# Side-chain substitutions in a minibinder against SdhE

The starting design is a 91-residue minibinder that sets two helices against the FAD assembly factor SdhE from Gammaproteobacteria. Every structure and binding effect described here is predicted by computation, not measured.

Target sequence: MMTASDNRRARLLWQCRRGMRELDLMLLAYVDSRYHELDAAGVQRLEQLLEYPDQVLLEVLMGRQPPADPALAELARAIRAAAGSHDG

Starting design: HPPTPAELQRILQRALRGKVRRAEEFMRAQKRKIDATGLSAGQKRAAALDNLEMVMHVFRRFLRQYPEAVGDRFEAYVAAFRRRLEAILRN

Backbone model:
Amino acid sequence: MMTASDNRRARLLWQCRRGMRELDLMLLAYVDSRYHELDAAGVQRLEQLLEYPDQVLLEVLMGRQPPADPALAELARAIRAAAGSHDG
Amino acid sequence: HPPTPAELQRILQRALRGKVRRAEEFMRAQKRKIDATGLSAGQKRAAALDNLEMVMHVFRRFLRQYPEAVGDRFEAYVAAFRRRLEAILRN
């Protein structure tokens, strides 16, 4: 039986599948590992980040173009960390 | 280096077809899950419509990001896609 949490997670995961390998791997890793920690504001910030065009989103998540919004910049760093990448 | 306009359109049309296929698969899968719940008919309709509106938002975002995909036919493509998704909800 589907719960409200299951539906929200499925919707979020579908939004995360951009069709670009690099984006998909980072976004899915973050949701798989951190979804249980997201409150409504956390989900909203992720949805806001996902509004970026694909090429901009890639540069943001790779750390090459930090967002002006500090909450989105912090989220981008958290997504990189969940992917297991070292910012070295 | 850069694709010609015709090459760009073919690339984008292929990507668009993939996005449509995945969206329809998502809508069907979610409808099956919603229909299997103990929710009221009104709650099932609301959940299905929420999914439809989210998918339509993502689809419009893609077309605005890549206007070469459909050119002047943006509204026609959006309307046709919505009708296809609505048909999924009726079954």

Binder Ala23 and Phe26 in helix 1, with Met54, Val55 and Val58 in helix 2, gather around Trp14 on a target helix. Nearby, binder Asn51 hydrogen-bonds to target Arg11. Toward one edge, binder Gln30 and Lys33 meet target Asn7 and Met2, respectively. Elsewhere, binder Arg61 forms a salt bridge with target Glu51, and binder Gln65 reaches target Pro53 and Asp54.

Each variant is made from the best design so far, called the incumbent, and compared with it. All substitutions are in the binder.

## Variants

1. Valine in place of Ile34, with phenylalanine in place of Tyr66, leaves computed binding about the same. In helix 1, valine rests against target Met2, which isoleucine only grazes. In a loop, phenylalanine lacks tyrosine's hydroxyl and loses its faint contact with target Asp54. These small changes may be unimportant or may cancel, and the starting design remains the incumbent.

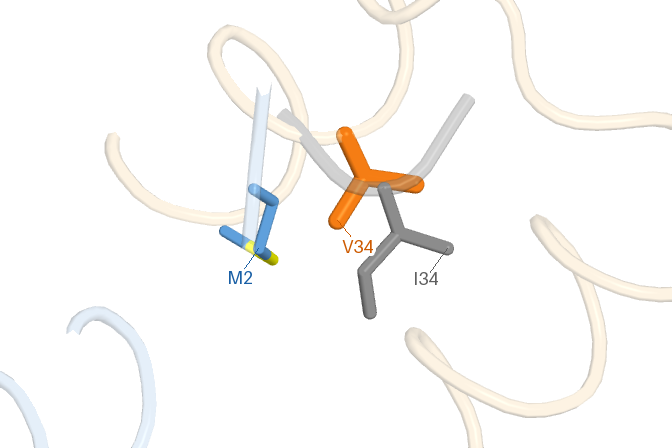
Valine in place of Ile34 beside target Met2, with the old side chain gray, the new one orange and the target blue. Dashes in these pictures mark polar contacts in a single prediction; the text follows the consensus of the predictions, so the two can differ.

2. Alanine in place of Lys33 is computed to be favorable. This helix 1 position lies against target Met2 both before and after, so the contacts do not explain the gain. Alanine's strong helix preference may help, as may removing a flexible, charged side chain from beside a nonpolar one. The variant becomes the incumbent, and Ala33 is carried forward.

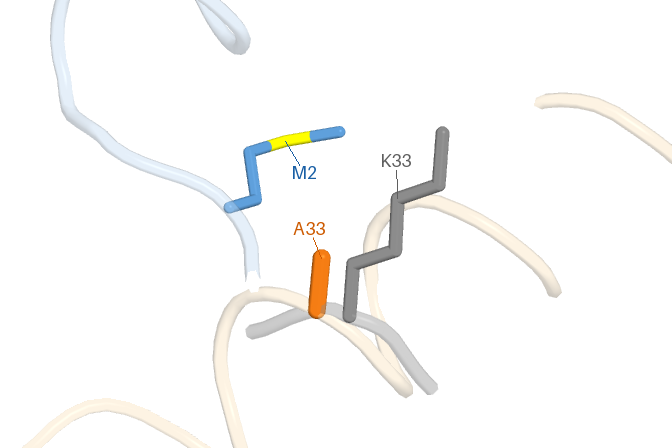
Alanine in place of Lys33, shown with target Met2.

3. With lysine in place of Tyr66, computed binding goes down. In the incumbent, this loop tyrosine hydrogen-bonds to target Asp54, whereas lysine hardly reaches it. Binder Lys19 also loses its hydrogen bond to the backbone of target Arg18. A complementary charge apparently offers little unless the side chain settles close to its partner. Tyr66 stays.

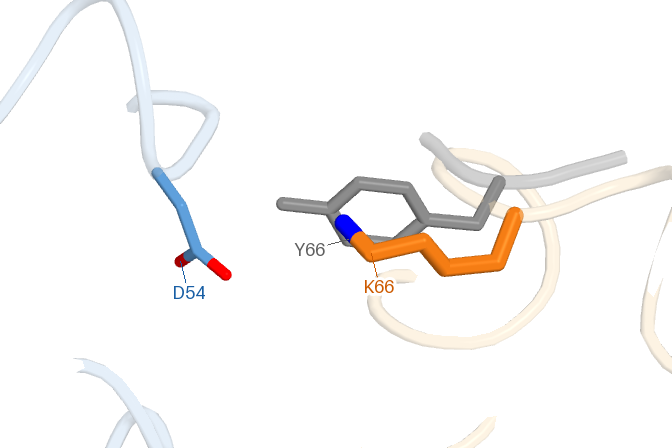
Lysine in place of Tyr66, shown with target Asp54.

4. Aspartate in place of Asn51 has an essentially neutral predicted effect. The hydrogen bond from this helix 2 position to target Arg11 becomes a salt bridge, while binder Lys19 loses its bond to the backbone of target Arg18. The charge pair may only just repay that loss and the cost of taking a carboxylate out of water. The incumbent is unchanged.

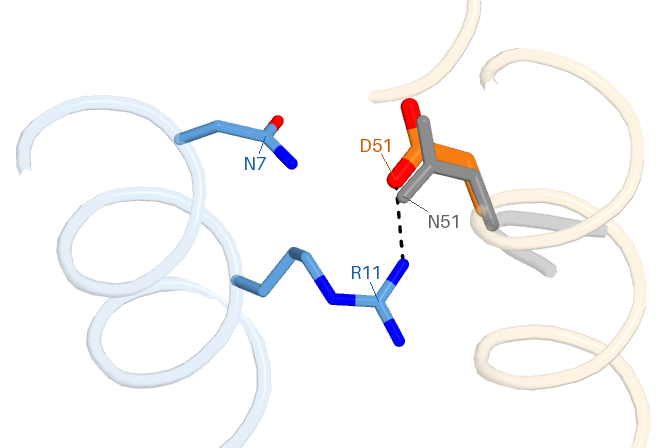
Aspartate in place of Asn51, near target Asn7 and Arg11.

5. Aspartate in place of Phe26 underperforms badly in silico. The phenyl ring extends from helix 1 to cover target Arg11 and Trp14, and with aspartate the binder can no longer be placed reliably. There are thus no new contacts to interpret, but a short, charged group is probably a poor replacement for a broad nonpolar surface, even with an arginine nearby. Phe26 is retained.

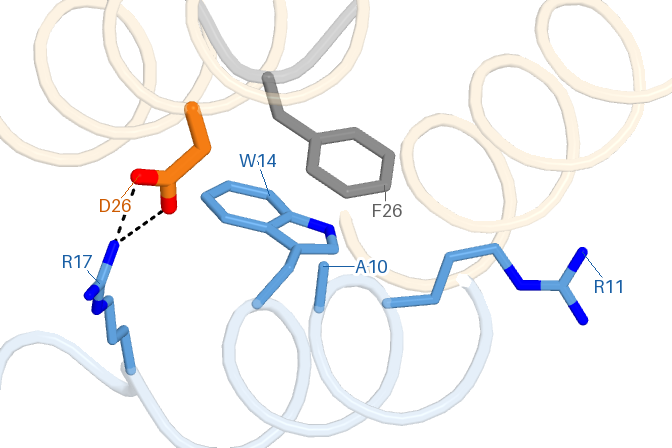
Aspartate in place of Phe26, with target Ala10, Arg11, Trp14 and Arg17.

6. For tryptophan in place of Phe26, the predicted effect is strongly negative. Phenylalanine's fit against target Arg11 and Trp14 again gives way to an uncertain binding arrangement. Since tryptophan is also aromatic, the likely lesson is that this site is sensitive to size and shape as well as chemistry. The incumbent keeps its phenylalanine.

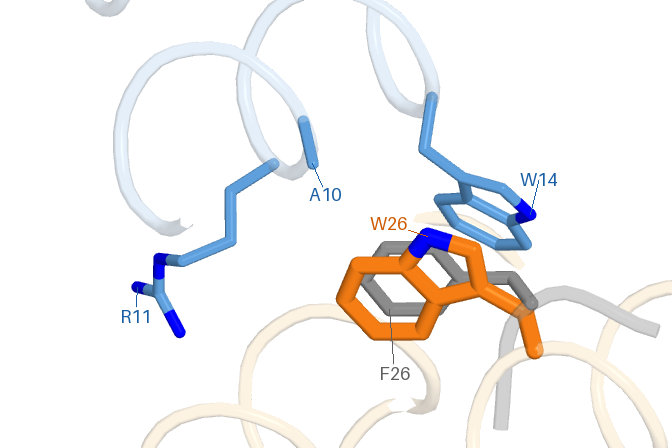
Tryptophan in place of Phe26, with target Ala10, Arg11 and Trp14.

7. Phenylalanine in place of Gln30, together with methionine in place of Val55, is computed to be unfavorable. In helix 1, phenylalanine preserves contact with target Met2 but cannot make glutamine's hydrogen bond to target Asn7. In helix 2, methionine meets target Trp14 as valine does. Binder Lys19 trades its bond to the target Arg18 backbone for contact with target Trp14, while binder Arg22 and Asn51 pick up target Arg17 and Asn7, respectively. The lost glutamine bond or crowding by the longer methionine could be responsible, and neither substitution is kept.

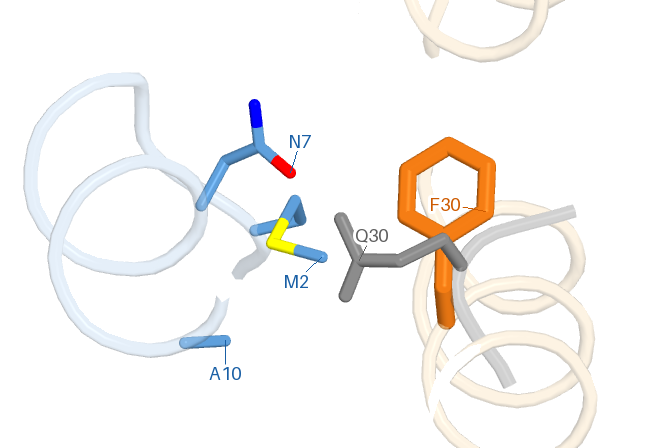
Phenylalanine in place of Gln30, near target Met2, Asn7 and Ala10.

8. Computed binding goes down sharply with tryptophan in place of Arg61. Although close to the like charge of target Arg18, this helix 2 arginine lies along target Glu51, forms a salt bridge with it and hydrogen-bonds to the backbone of target Leu50. The variant yields no dependable model of the complex. A rigid, neutral indole presumably cannot reproduce arginine's reach and polar bonding, so Arg61 stays.

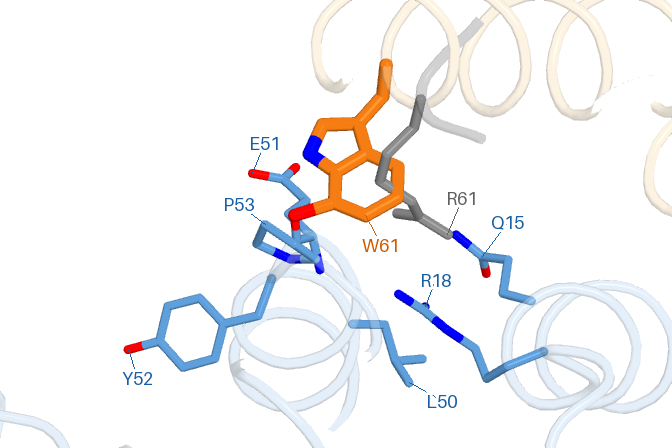
Tryptophan in place of Arg61, among target Gln15, Arg18, Leu50, Glu51, Tyr52 and Pro53.

9. Phenylalanine in place of Met54 outperforms the incumbent in silico. Both side chains reach from helix 2 to target Arg11, Trp14 and Gln15, but the flat, less flexible ring may fill that surface better. Its neighbors also gain contacts: binder Asn51 hydrogen-bonds to target Asn7, and target Gln15 is now touched by binder Val58 and hydrogen-bonded by binder Arg61. Phe54 joins Ala33 in the new incumbent.

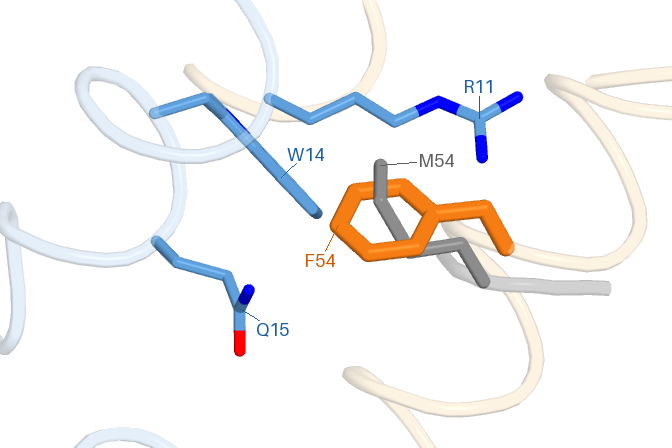
Phenylalanine in place of Met54, with target Arg11, Trp14 and Gln15.

10. Tryptophan in place of Phe54, combined with glutamine in place of Val58, is computed to be highly unfavorable. Tryptophan still meets target Arg11, Trp14 and Gln15. One turn along helix 2, glutamine keeps contact with target Trp14 and hydrogen-bonds to target Gln15. However, the binder shifts: its Val55 leaves target Trp14 and its His57 leaves target Glu51, while its Arg22 and Tyr66 reach target Arg17 and Pro53, respectively. Added bulk may push the interface out of register, though this variant cannot separate the two substitutions. Both are dropped.

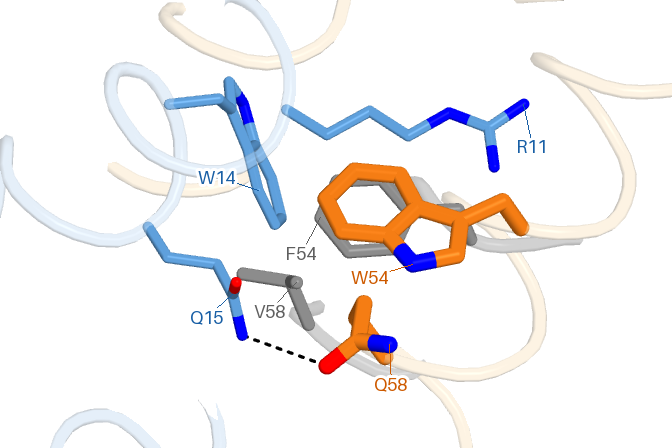
Tryptophan in place of Phe54 and glutamine in place of Val58, with target Arg11, Trp14 and Gln15.

11. Aspartate in place of Asn51, now alongside Phe54, performs on a par with the incumbent in silico. Asparagine's hydrogen bonds to target Asn7 and Arg11 are exchanged for a salt bridge to that arginine. In both backgrounds, then, a small neutral polar group seems to serve as well as a charged one. Asn51 remains.

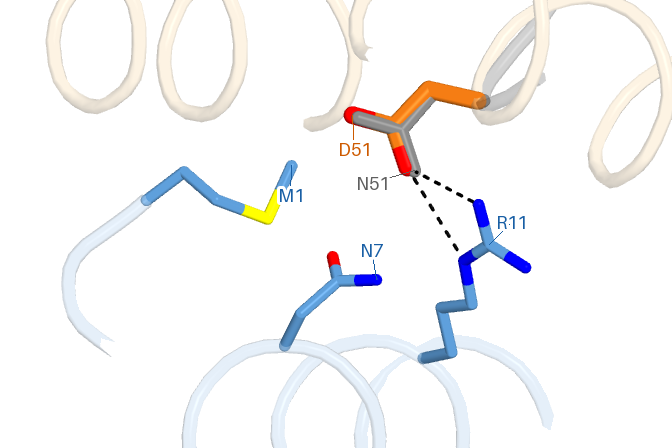
Aspartate in place of Asn51, shown with target Met1, Asn7 and Arg11.

12. Glutamate in place of Gln43 makes little difference to computed binding. Neither side chain at this helix 2 position has a lasting contact with the target, which probably explains why the added charge is tolerated. The substitution is not carried forward.

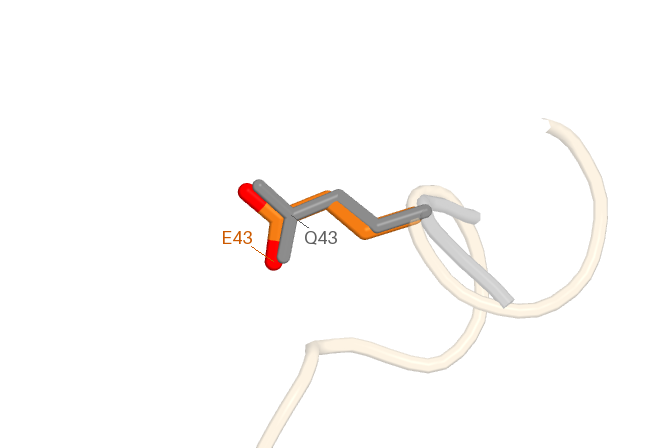
Glutamate in place of Gln43, with no target residue near enough to draw.

13. The predicted effect of valine in place of Asn51 plus glutamate in place of Phe54 is severely negative. In the incumbent, Asn51 bonds to target Asn7 and Arg11, and Phe54 covers target Arg11, Trp14 and Gln15. The variant's position on the target is too uncertain to assign contacts. Valine's side chain cannot hydrogen-bond and glutamate puts charge where a nonpolar ring sits, so either could be damaging. The incumbent stands.

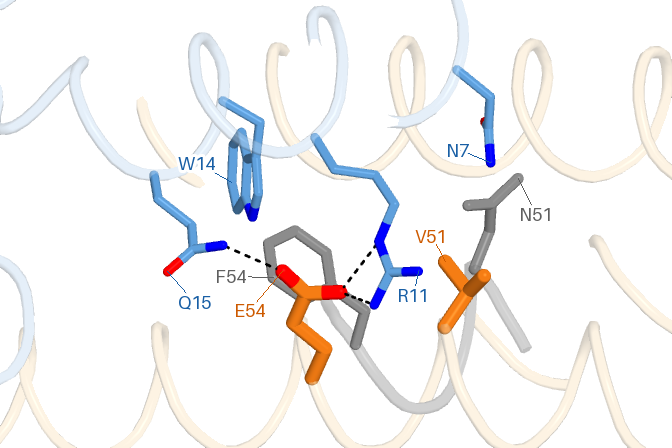
Glutamate in place of Phe54 and valine in place of Asn51, with target Asn7, Arg11, Trp14 and Gln15.

14. Glycine in place of Asp72 underperforms by a wide margin in silico. This loop position makes no persistent target contact with either residue. Even so, binder His57 loses its packing and hydrogen bond with target Glu51, and binder Arg61 loses its bond to target Gln15. The effect appears indirect, perhaps because glycine loosens a loop that helps position helix 2. Asp72 is kept.

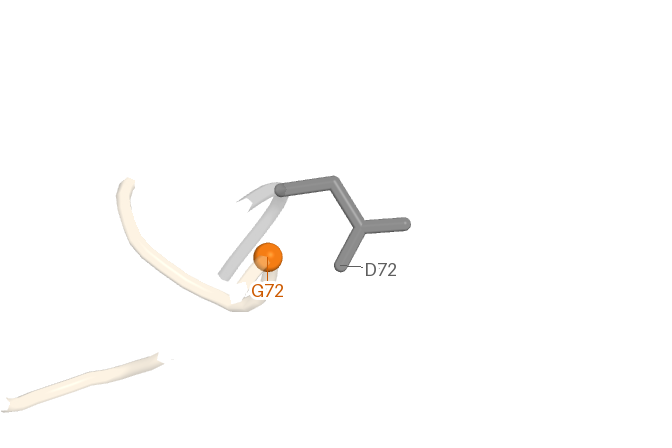
Glycine in place of Asp72, with no target residue close enough to show.

15. With leucine in place of Asp35 and asparagine in place of Val58, computed binding goes up. Position 35 in helix 1 does not engage the target before or after, while Asn58 keeps valine's contact with target Trp14 but not with target Gln15. Binder Lys19 now leans on target Trp14, and binder Arg22 bonds to the backbone of target Arg17. Meanwhile, binder Asn51 releases target Asn7 and binder His57 releases target Glu51. This mixed exchange does not clearly explain the gain. Leucine may stabilize its helix, but neither substitution is tested alone. Both pass into the new incumbent.

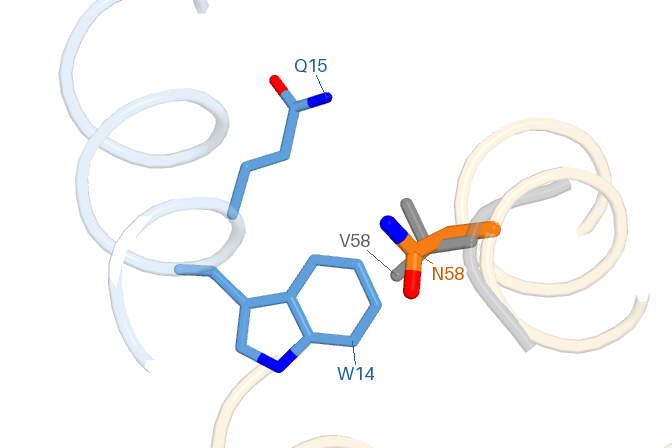
Asparagine in place of Val58, beside target Trp14 and Gln15.

16. Tryptophan in place of Phe54, this time alone, is computed to be very unfavorable. The larger ring touches the same target residues, Arg11, Trp14 and Gln15. Polar contacts even appear, linking binder Asn51 to target Asn7, binder Asn58 to target Gln15, and binder Arg61 to target Glu51 through a salt bridge. The contacts therefore do not account for the drop, but together with variant 10 it suggests that tryptophan is too bulky here. Phe54 stays.

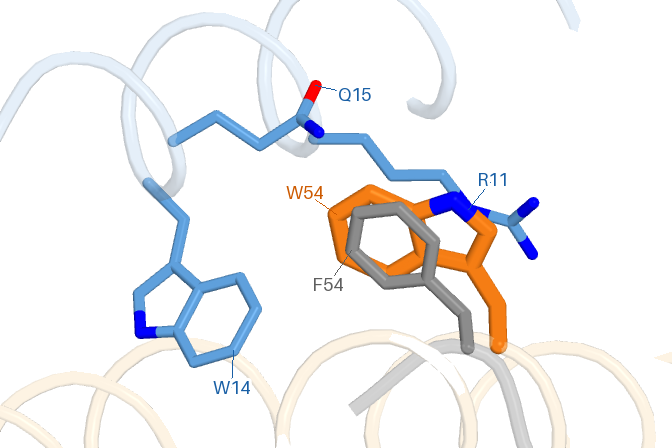
Tryptophan in place of Phe54, with target Arg11, Trp14 and Gln15.

## Final design

The best design overall is variant 15, which far outperforms the starting design in silico and has a confidently predicted interface. It carries alanine in place of Lys33, leucine in place of Asp35, phenylalanine in place of Met54 and asparagine in place of Val58.

Final sequence: HPPTPAELQRILQRALRGKVRRAEEFMRAQKRAILATGLSAGQKRAAALDNLEFVMHNFRRFLRQYPEAVGDRFEAYVAAFRRRLEAILRN

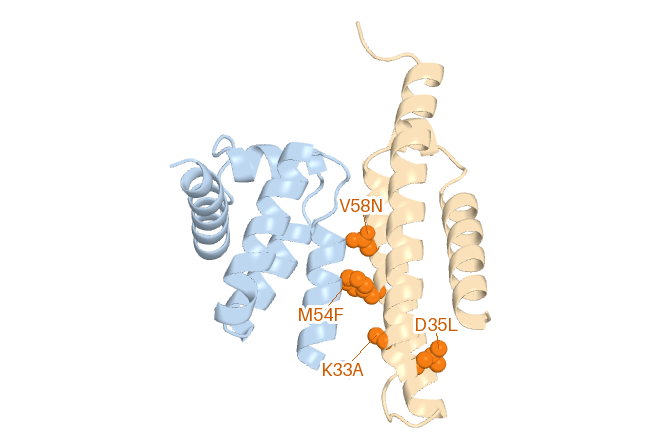
The whole final complex, with the target pale blue, the binder pale orange and the side chains that differ from the start as orange spheres.

## What SdhE wants from a binder

The predictions favor a closely fitted, largely nonpolar surface around target Trp14 and Arg11. Binder Phe26 and Phe54 carry this patch, supported by Lys19, Arg22, Ala23, Val55 and Asn58. Phenylalanine is the best residue tried at both central positions, with methionine workable at 54.

Around that core, the models favor polar side chains: asparagine or aspartate at binder position 51 facing target Arg11, and arginine at binder position 61 beside target Glu51. Binder Gln65 meets target Pro53 and Asp54 in both the starting and final designs, although it is never varied. Alanine is preferred to lysine at binder position 33, while Leu35 and Asn58 are supported only as a pair.

In the binder, the predictions argue against tryptophan at 26, 54 or 61, aspartate at 26, lysine at 66 and glycine at 72, even though that last position lies outside the interface. They also disfavor Val51 with Glu54 and Phe30 with Met55, each tested only in combination. Overall, they favor a snug fit around target Trp14 over added bulk or extra salt bridges.